Designing a nanobody against a fungal enamine/imine deaminase

This site on the enamine/imine deaminase is a polar stretch of loop and helix, with glutamates, threonines and lysines around a couple of leucines. The chemical problem is that water already solvates such groups well, so a binder has to make up for the water it displaces. All structures and binding outcomes here come from computational prediction, and none has been measured.

The target sequence is: MSDFSIVLTKDAPAPVGPYSQAIKTPSAIYCSGQIPLTPEGTLLEGTIGELTEQCCKNLSAVLKEAGSSIQKVVKVNIFLASMDDFAAMNVEYEKWFTHKPARSCVAVKTLPKNVTVEIEAIALP

The starting nanobody is: EVQLVESGGGLVKPGGSLRLSCAASGFTFSYYVMAWFRQAPGKEREFVSKIKRSGITYYADSVKGRFTISRDNAKNSLYLQMNSLRAEDTAVYYCARREMYGNKPRNIWGQGTLVTVSS

The two are predicted to dock like this:
């Protein structure tokens, strides 16, 4: 018996490894981190704001497929290549997460495909 | 498959104008930064202009004030209006889709269209 379902939409980048776009449980939807890939799987060239926008679009598409939305997100983790990008990332981020969910933001040594931002979320059903 | 097909090249006198077009297919055009590059005989391919998804434009110093890049996302088309053409603008012009490969920019190229500026 399974207490979860696998979320998959073509409106977000296909998984490129051993993970799901999200796992939906009765109490929460756990979304994998999104890097600035187009739904076609191509890395976007842009400013940190434009890259953040793409991460948020990807999360939004995954959450929609799960029957939820960005506005039901309760926890966000943001991974940056440098905290120098924090303020510019926040300018875009706040357009999406107007309800101010719990958040951690840290800089990391490297990210997949050498990107500058990755965002993951946990949402209510 | 990704395809970029340039058109509008030709022979023009100095001081004249040409409008280049690039028809895109096989991908969602509005997702991408698009650019024009050019290659004169015996020279390396060089940047001419780019236009972001937002519509913000950038130009090489050699073409500022004379060339205008634009895009029409509904028609999956990229344009380059070239005014006040000079002999040194003679080149094959390439449409490019901009992307990243790791942390390095990469271009997906069209076939090119020849522009010849000559008396």
């Amino acid at each position: 018996m399974s207490d979860f379902s696998i979320v998959l939409t073509k409106d977000a980048p296909a998984p490129v490894g051993p993970y799901s776009q999200a796992i939906k449980t009765p109490s929460a939807i756990y979304c994998s981190g999104q890097i600035p890939l187009t739904p076609e799987g191509t890395l976007l060239e842009g400013t940190i704001g434009e890259l953040t926008e793409q991460c948020c679009k990807n999360l939004s598409a995954v959450l929609k497929e799960a029957g939820s939305s960005i506005q039901k997100v309760v926890k966000v983790n943001i991974f940056l290549a440098s905290m120098d990008d924090f303020a510019a990332m926040n300018v875009e981020y706040e357009k999406w997460f107007t309800h101010k969910p719990a958040r951690s933001c840290v800089a990391v040594k490297t990210l997949p495909k050498n990107v500058t931002v990755e965002i993951e979320a946990i949402a209510l059903p | 498959e990704v395809q970029l097909v340039e058109s509008g090249g030709g022979l023009v006198k100095p001081g004249g104008s040409l409008r280049l077009s690039c028809a895109a297919s096989g991908f969602t055009f509005s997702y991408y930064v698009m650019a024009w590059f050019r290659q004169a005989p015996g020279k390396e391919r060089e940047f001419v202009s780019k236009i972001k998804r937002s519509g913000i434009t950038y130009y090489a110093d050699s073409v500022k004030g004379r060339f205008t890049i634009s895009r029409d996302n509904a028609k999956n088309s990229l344009y380059l209006q070239m005014n006040s053409l000079r002999a040194e603008d003679t080149a094959v012009y390439y449409c490019a889709r901009r992307e990243m490969y790791g942390n390095k920019p990469r271009n997906i190229w069209g076939q090119g269209t020849l522009v010849t500026v000559s008396s």

Numbering runs sequentially along each chain, without an antibody scheme. In the starting model, the nanobody's CDR1 lies against the target loop from Thr38 to Thr42, CDR3 follows that loop to Glu45, and CDR2 reaches the helix bearing Glu50, Glu53 and Gln54. Each step is made on the best design so far and compared with it.

1. Y32V+R98Q+G102A changes CDR1 and CDR3 together. Binder Tyr32 hydrogen-bonds to target Thr38 and Glu40, Arg98 forms a salt bridge with target Glu45, and Gly102 grazes target Leu43, Lys113 and Asn114. The combination is predicted to be very harmful and is dropped. No reliable binding arrangement emerges. Losing the hydrogen bonds and the charge pair is a plausible cause, but no single substitution can be blamed.

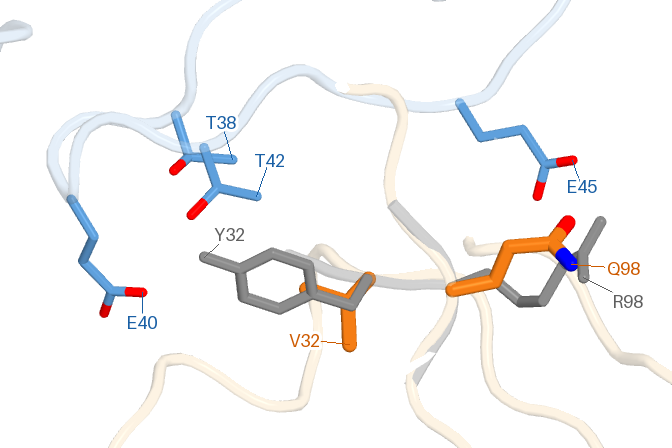
Y32V and R98Q, overlaid on the earlier pose near target Thr38, Glu40, Thr42 and Glu45, with old side chains gray, new ones orange and target residues blue. Dashes in these pictures mark polar contacts in a single prediction; the text follows the consensus of the predictions, so the two can differ.

2. R53S shortens a CDR2 arginine that pairs with target Glu53, hydrogen-bonds to Gln54 and rests against Leu44, while sitting near the like charge of Lys57. The variant ranks far lower than the start. Its placement on the target is uncertain. Serine has neither the reach nor the charge of arginine, whose contacts apparently outweigh any repulsion from the target lysine.

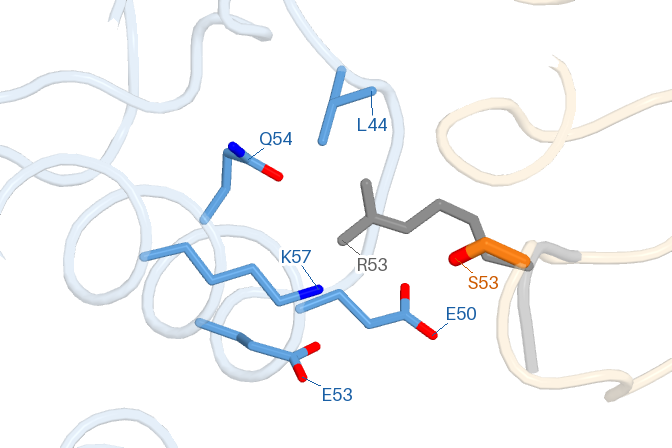
R53S beside target Leu44, Glu50, Glu53, Gln54 and Lys57.

3. Y32F removes the hydroxyl from the CDR1 tyrosine that hydrogen-bonds to target Thr38 and Glu40 and lies against Thr38 and Thr42. This is predicted to be strongly deleterious. The complex is no longer well defined even though the ring remains, which suggests that the starting design depends on the hydroxyl's hydrogen bonds.

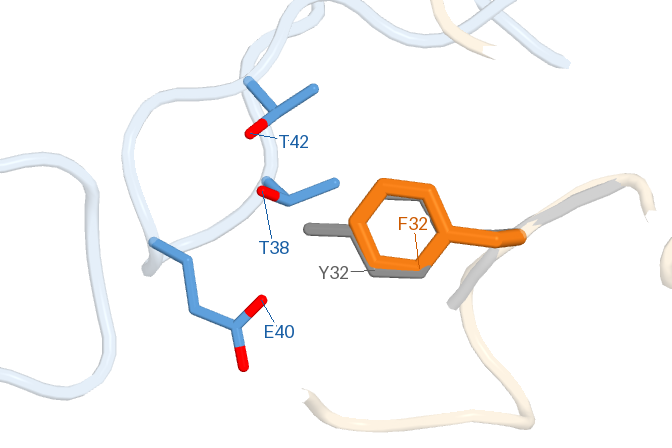
Y32F, overlaid on the earlier pose, with target Thr38, Glu40 and Thr42.

4. R97Y replaces an arginine at the base of CDR3 that only brushes target Thr42. The substitution is expected to reduce affinity sharply, and it yields no trustworthy pose. So faint a contact does not explain the result; the arginine may help to shape its own loop.

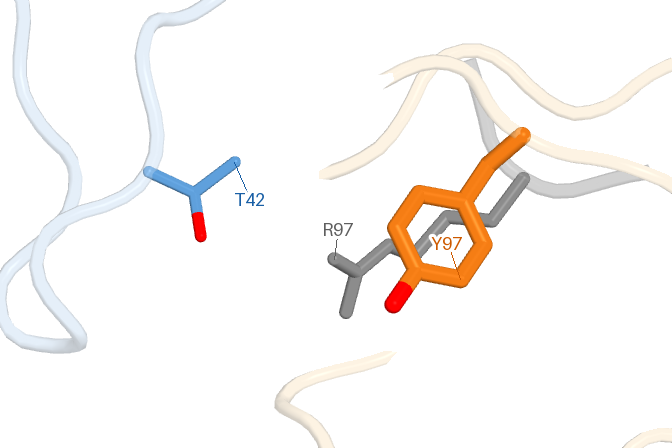
R97Y, overlaid on the earlier pose, near target Thr42.

5. E99D trims a methylene from the CDR3 glutamate lying against target Thr42. It ranks far lower, so the start remains the best design so far. The variant cannot be placed with confidence. Since the charge is unchanged, side-chain length or backbone preference is probably what matters.

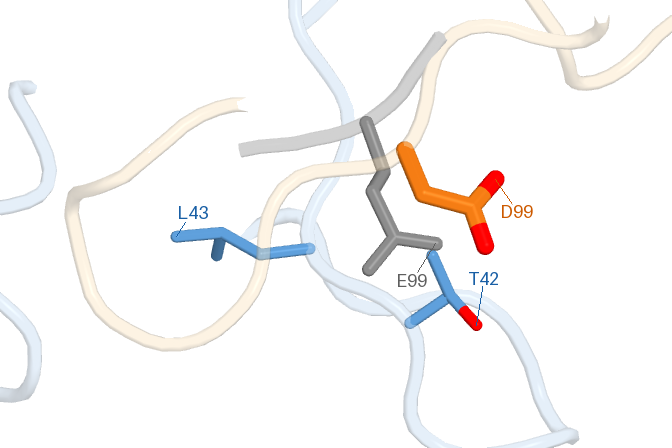
E99D next to target Thr42 and Leu43.

6. M100V+K104N+P105V alters CDR3. Binder Met100 makes a backbone-to-backbone hydrogen bond with target Leu43 and nestles against Leu43 and Glu45. Binder Lys104 has no consistent partner, and Pro105 skims target Glu45. The set is predicted to be highly deleterious. With no dependable complex to inspect, the cause is open: branching at position 100 might disturb the backbone pairing, or losing the proline might loosen the loop.

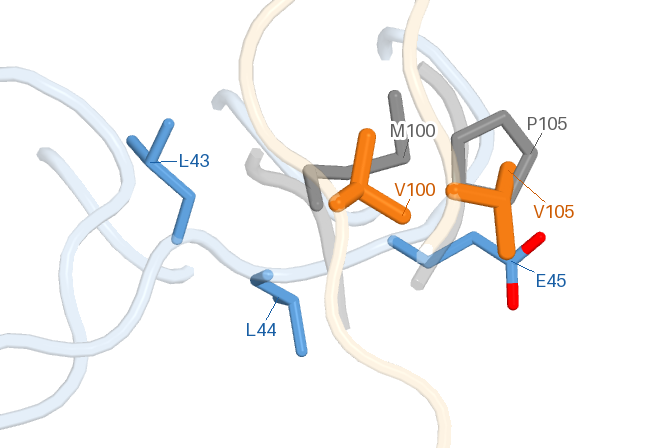
M100V and P105V, overlaid on the earlier pose, with target Leu43, Leu44 and Glu45.

7. G102D puts a carboxylate on the CDR3 glycine that lightly contacts target Leu43, Lys113 and Asn114. The substitution is predicted to be beneficial and is carried forward. Asp102 hydrogen-bonds to target Asn114, and elsewhere binder Lys50 gains a salt bridge with target Glu45. A short hydrogen-bond acceptor suits the asparagine amide, and the added link may settle the nanobody enough for the other pair to form.

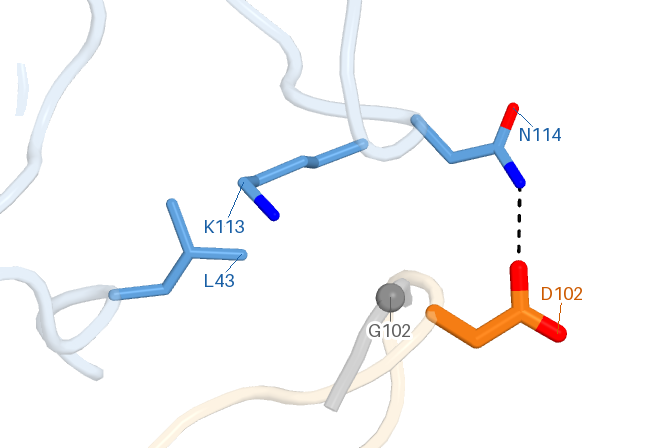
G102D among target Leu43, Lys113 and Asn114.

8. V33R introduces a long, positive side chain where a CDR1 valine just reaches target Glu45. Against the G102D design, it ranks far lower. No convincing pose is found. A nearby acid might seem to invite arginine, but binder Lys50 and Arg98 already engage it, so the position probably lacks room for more bulk or charge.

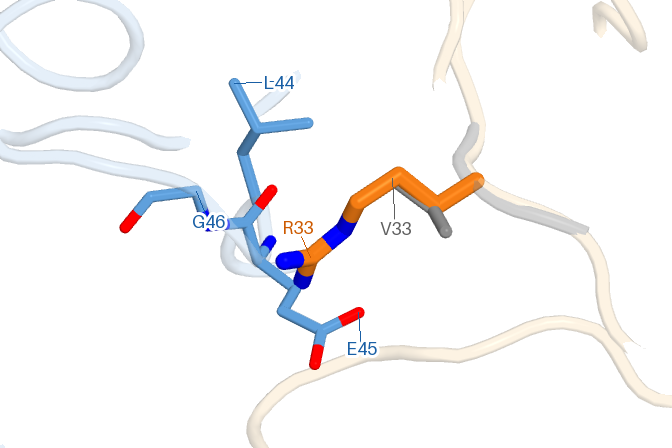
V33R, overlaid on the earlier pose, beside target Leu44, Glu45 and Gly46.

9. K50H exchanges the CDR2 lysine that now pairs with target Glu45. The change is predicted to be very harmful, and the binding geometry becomes uncertain. Histidine is shorter and mostly uncharged at neutral pH, so it is unlikely to sustain the salt bridge.

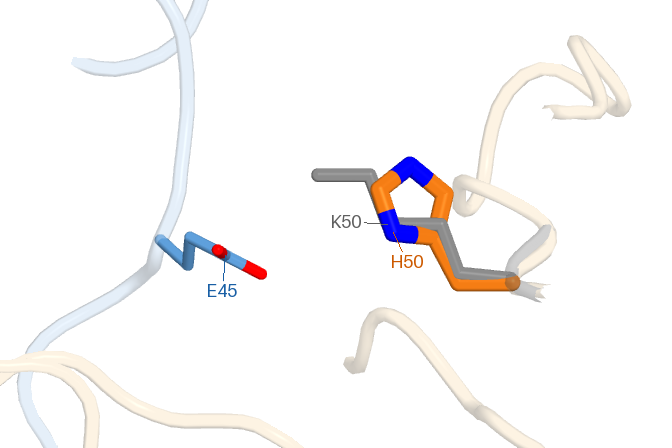
K50H near target Glu45.

10. M100I replaces the CDR3 methionine that contacts target Leu43 and Glu45 and pairs with the Leu43 backbone. Affinity is expected to fall steeply. The variant has no well-defined position on the target. Hydrophobicity alone seems insufficient: isoleucine, like the valine in step 6, branches next to the backbone and may not fit where flexible methionine does.

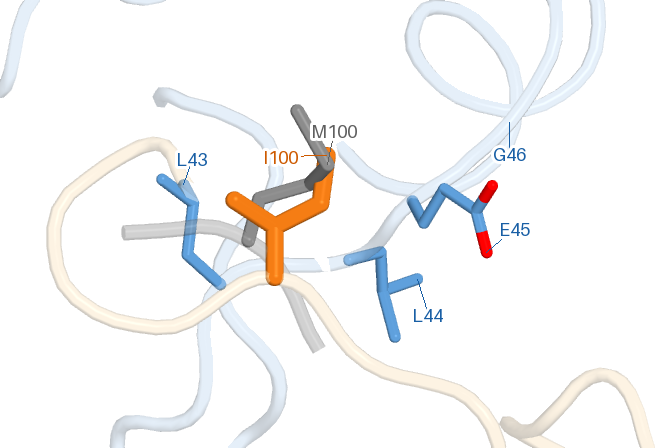
M100I alongside target Leu43, Leu44, Glu45 and Gly46.

11. S54K lengthens a CDR2 serine that has no persistent contact with the target. This is expected to enhance affinity, and it joins G102D in the best design so far. Lys54 forms a salt bridge with target Glu53, which also pairs with binder Arg53. Lysine likely spans a gap to the acidic helix that serine cannot cross, and it gives up no existing contact to do so.

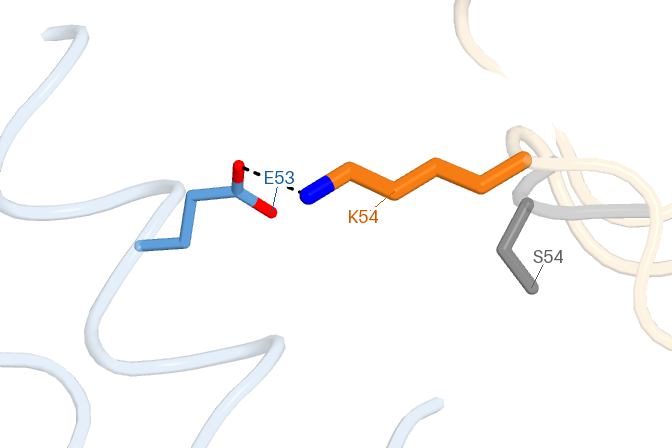
S54K with target Glu53.

12. V33T swaps a methyl for a hydroxyl on the CDR1 valine at the edge of target Glu45. The variant ranks lower and is set aside. Thr33 makes no lasting target contact, binder Lys50 loses its salt bridge to target Glu45, and binder Arg98 no longer lies snugly against that glutamate. Together with V33R, this suggests that a small nonpolar residue here helps to organize the neighboring charge pairs.

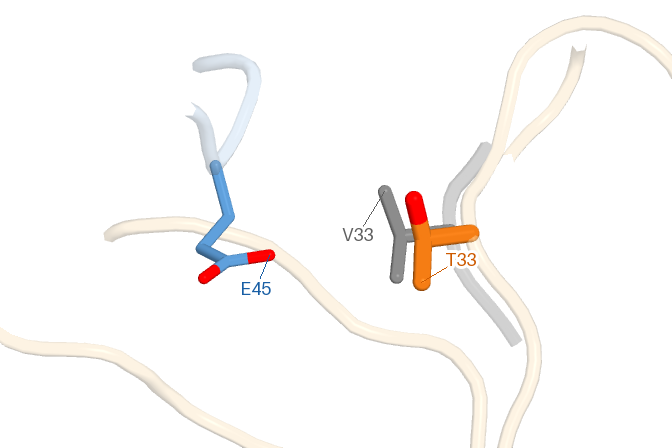
V33T near target Glu45.

13. K52F puts an aromatic ring in place of the CDR2 lysine that leans on target Glu50 and forms a salt bridge with it. The substitution is predicted to be harmful and is not kept. Phe52 covers target Gly46, Thr47 and Glu50. Binder Tyr32 gains contact with target Leu44, Val33 with target Glu45, and Arg53 adds a backbone hydrogen bond to target Glu50. However, target Glu40 loses its hydrogen bonds to binder Thr28 and its contact with binder Tyr31. The nanobody seems to shift, with the new packing failing to repay the lost polar interactions.

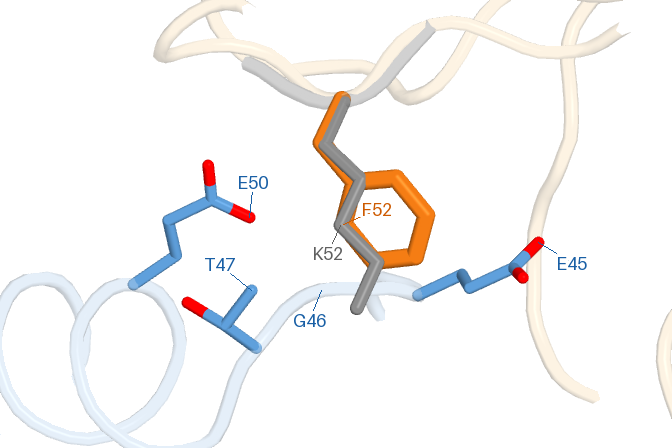
K52F, with the old binder overlaid on the new pose, beside target Glu45, Gly46, Thr47 and Glu50.

14. Y31V shrinks the CDR1 tyrosine that lies across target Thr38, Pro39 and Glu40. It ranks far below the best design so far, which remains S54K+G102D. The prediction does not settle on a credible complex. Valine is probably too short to replace a broad ring against this part of the loop.

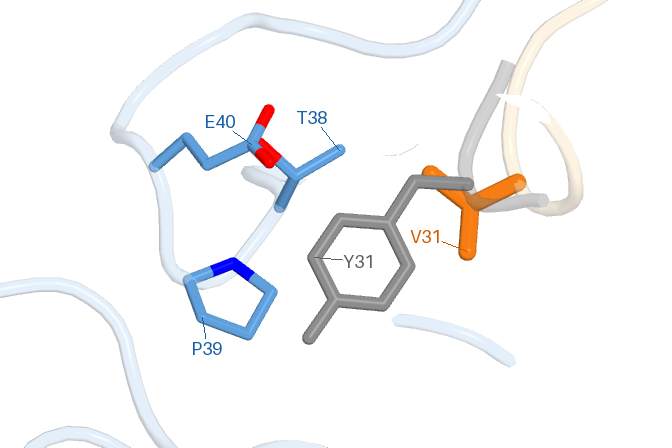
Y31V next to target Thr38, Pro39 and Glu40.

15. Y31V+K52F+N103G changes all three CDRs. Binder Tyr31 rests on target Thr38, Pro39 and Glu40, Lys52 pairs with target Glu50, and Asn103 has only glancing contact with target Lys113 and Asn114. The combination is predicted to be helpful and is kept. Val31 now meets target Leu44, Phe52 covers target Gly46, Thr47 and Glu50, and Gly103 forms a backbone-to-backbone hydrogen bond with target Lys113. The contacts gained by binder Tyr32, Val33 and Arg53 in step 13 return, while hydrogen bonds from binder Thr28 to target Glu40 and from binder Tyr32 to target Thr38 disappear. Y31V and K52F each rank lower alone, so context appears to matter. Valine may suit the shifted pose associated with Phe52, and glycine may let CDR3 approach more closely. N103G is never tested alone, so its share is unknown.

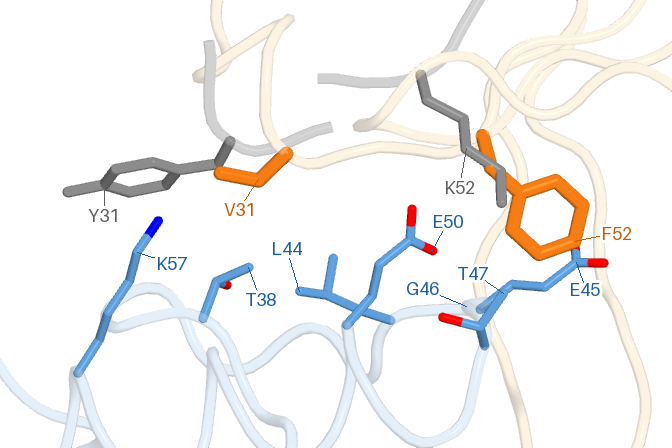
K52F and Y31V with target Thr38, Leu44, Glu45, Gly46, Thr47, Glu50 and Lys57.

The best design overall is Y31V+K52F+S54K+G102D+N103G. It ranks far higher than the start, and its interface is predicted with confidence.

Its sequence is: EVQLVESGGGLVKPGGSLRLSCAASGFTFSVYVMAWFRQAPGKEREFVSKIFRKGITYYADSVKGRFTISRDNAKNSLYLQMNSLRAEDTAVYYCARREMYDGKPRNIWGQGTLVTVSS

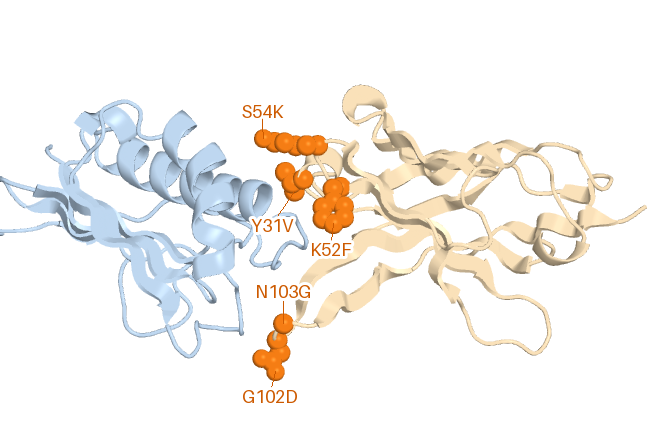
The whole final complex, with the target pale blue, the binder pale orange and the side chains that differ from the start as orange spheres.

The predictions favor long, positive side chains facing the target's acids. Binder Lys50 and Arg98 share target Glu45, while binder Arg53 and Lys54 share target Glu53. In the final model, Lys54 also reaches target Glu92, despite the nearby like charge of target Lys95.

Along the target loop from Thr42 to Glu45, they favor tyrosine at binder position 32, a small nonpolar residue at 33, a full-length glutamate at 99 and an unbranched methionine at 100. A short acceptor at 102 and glycine at 103 extend the interface to target Asn114 and Lys113. Binder Val31 and Phe52 add nonpolar packing, but are favored only as a set with Gly103.

The predictions argue against making Y31V or K52F alone, removing the positive charge at binder positions 50 or 53, or placing a bulky or polar residue at 33. They also favor keeping binder Arg97 despite its faint contact, and distrusting conservative-looking substitutions such as Y32F, E99D and M100I, each of which ranks far lower where it is tried.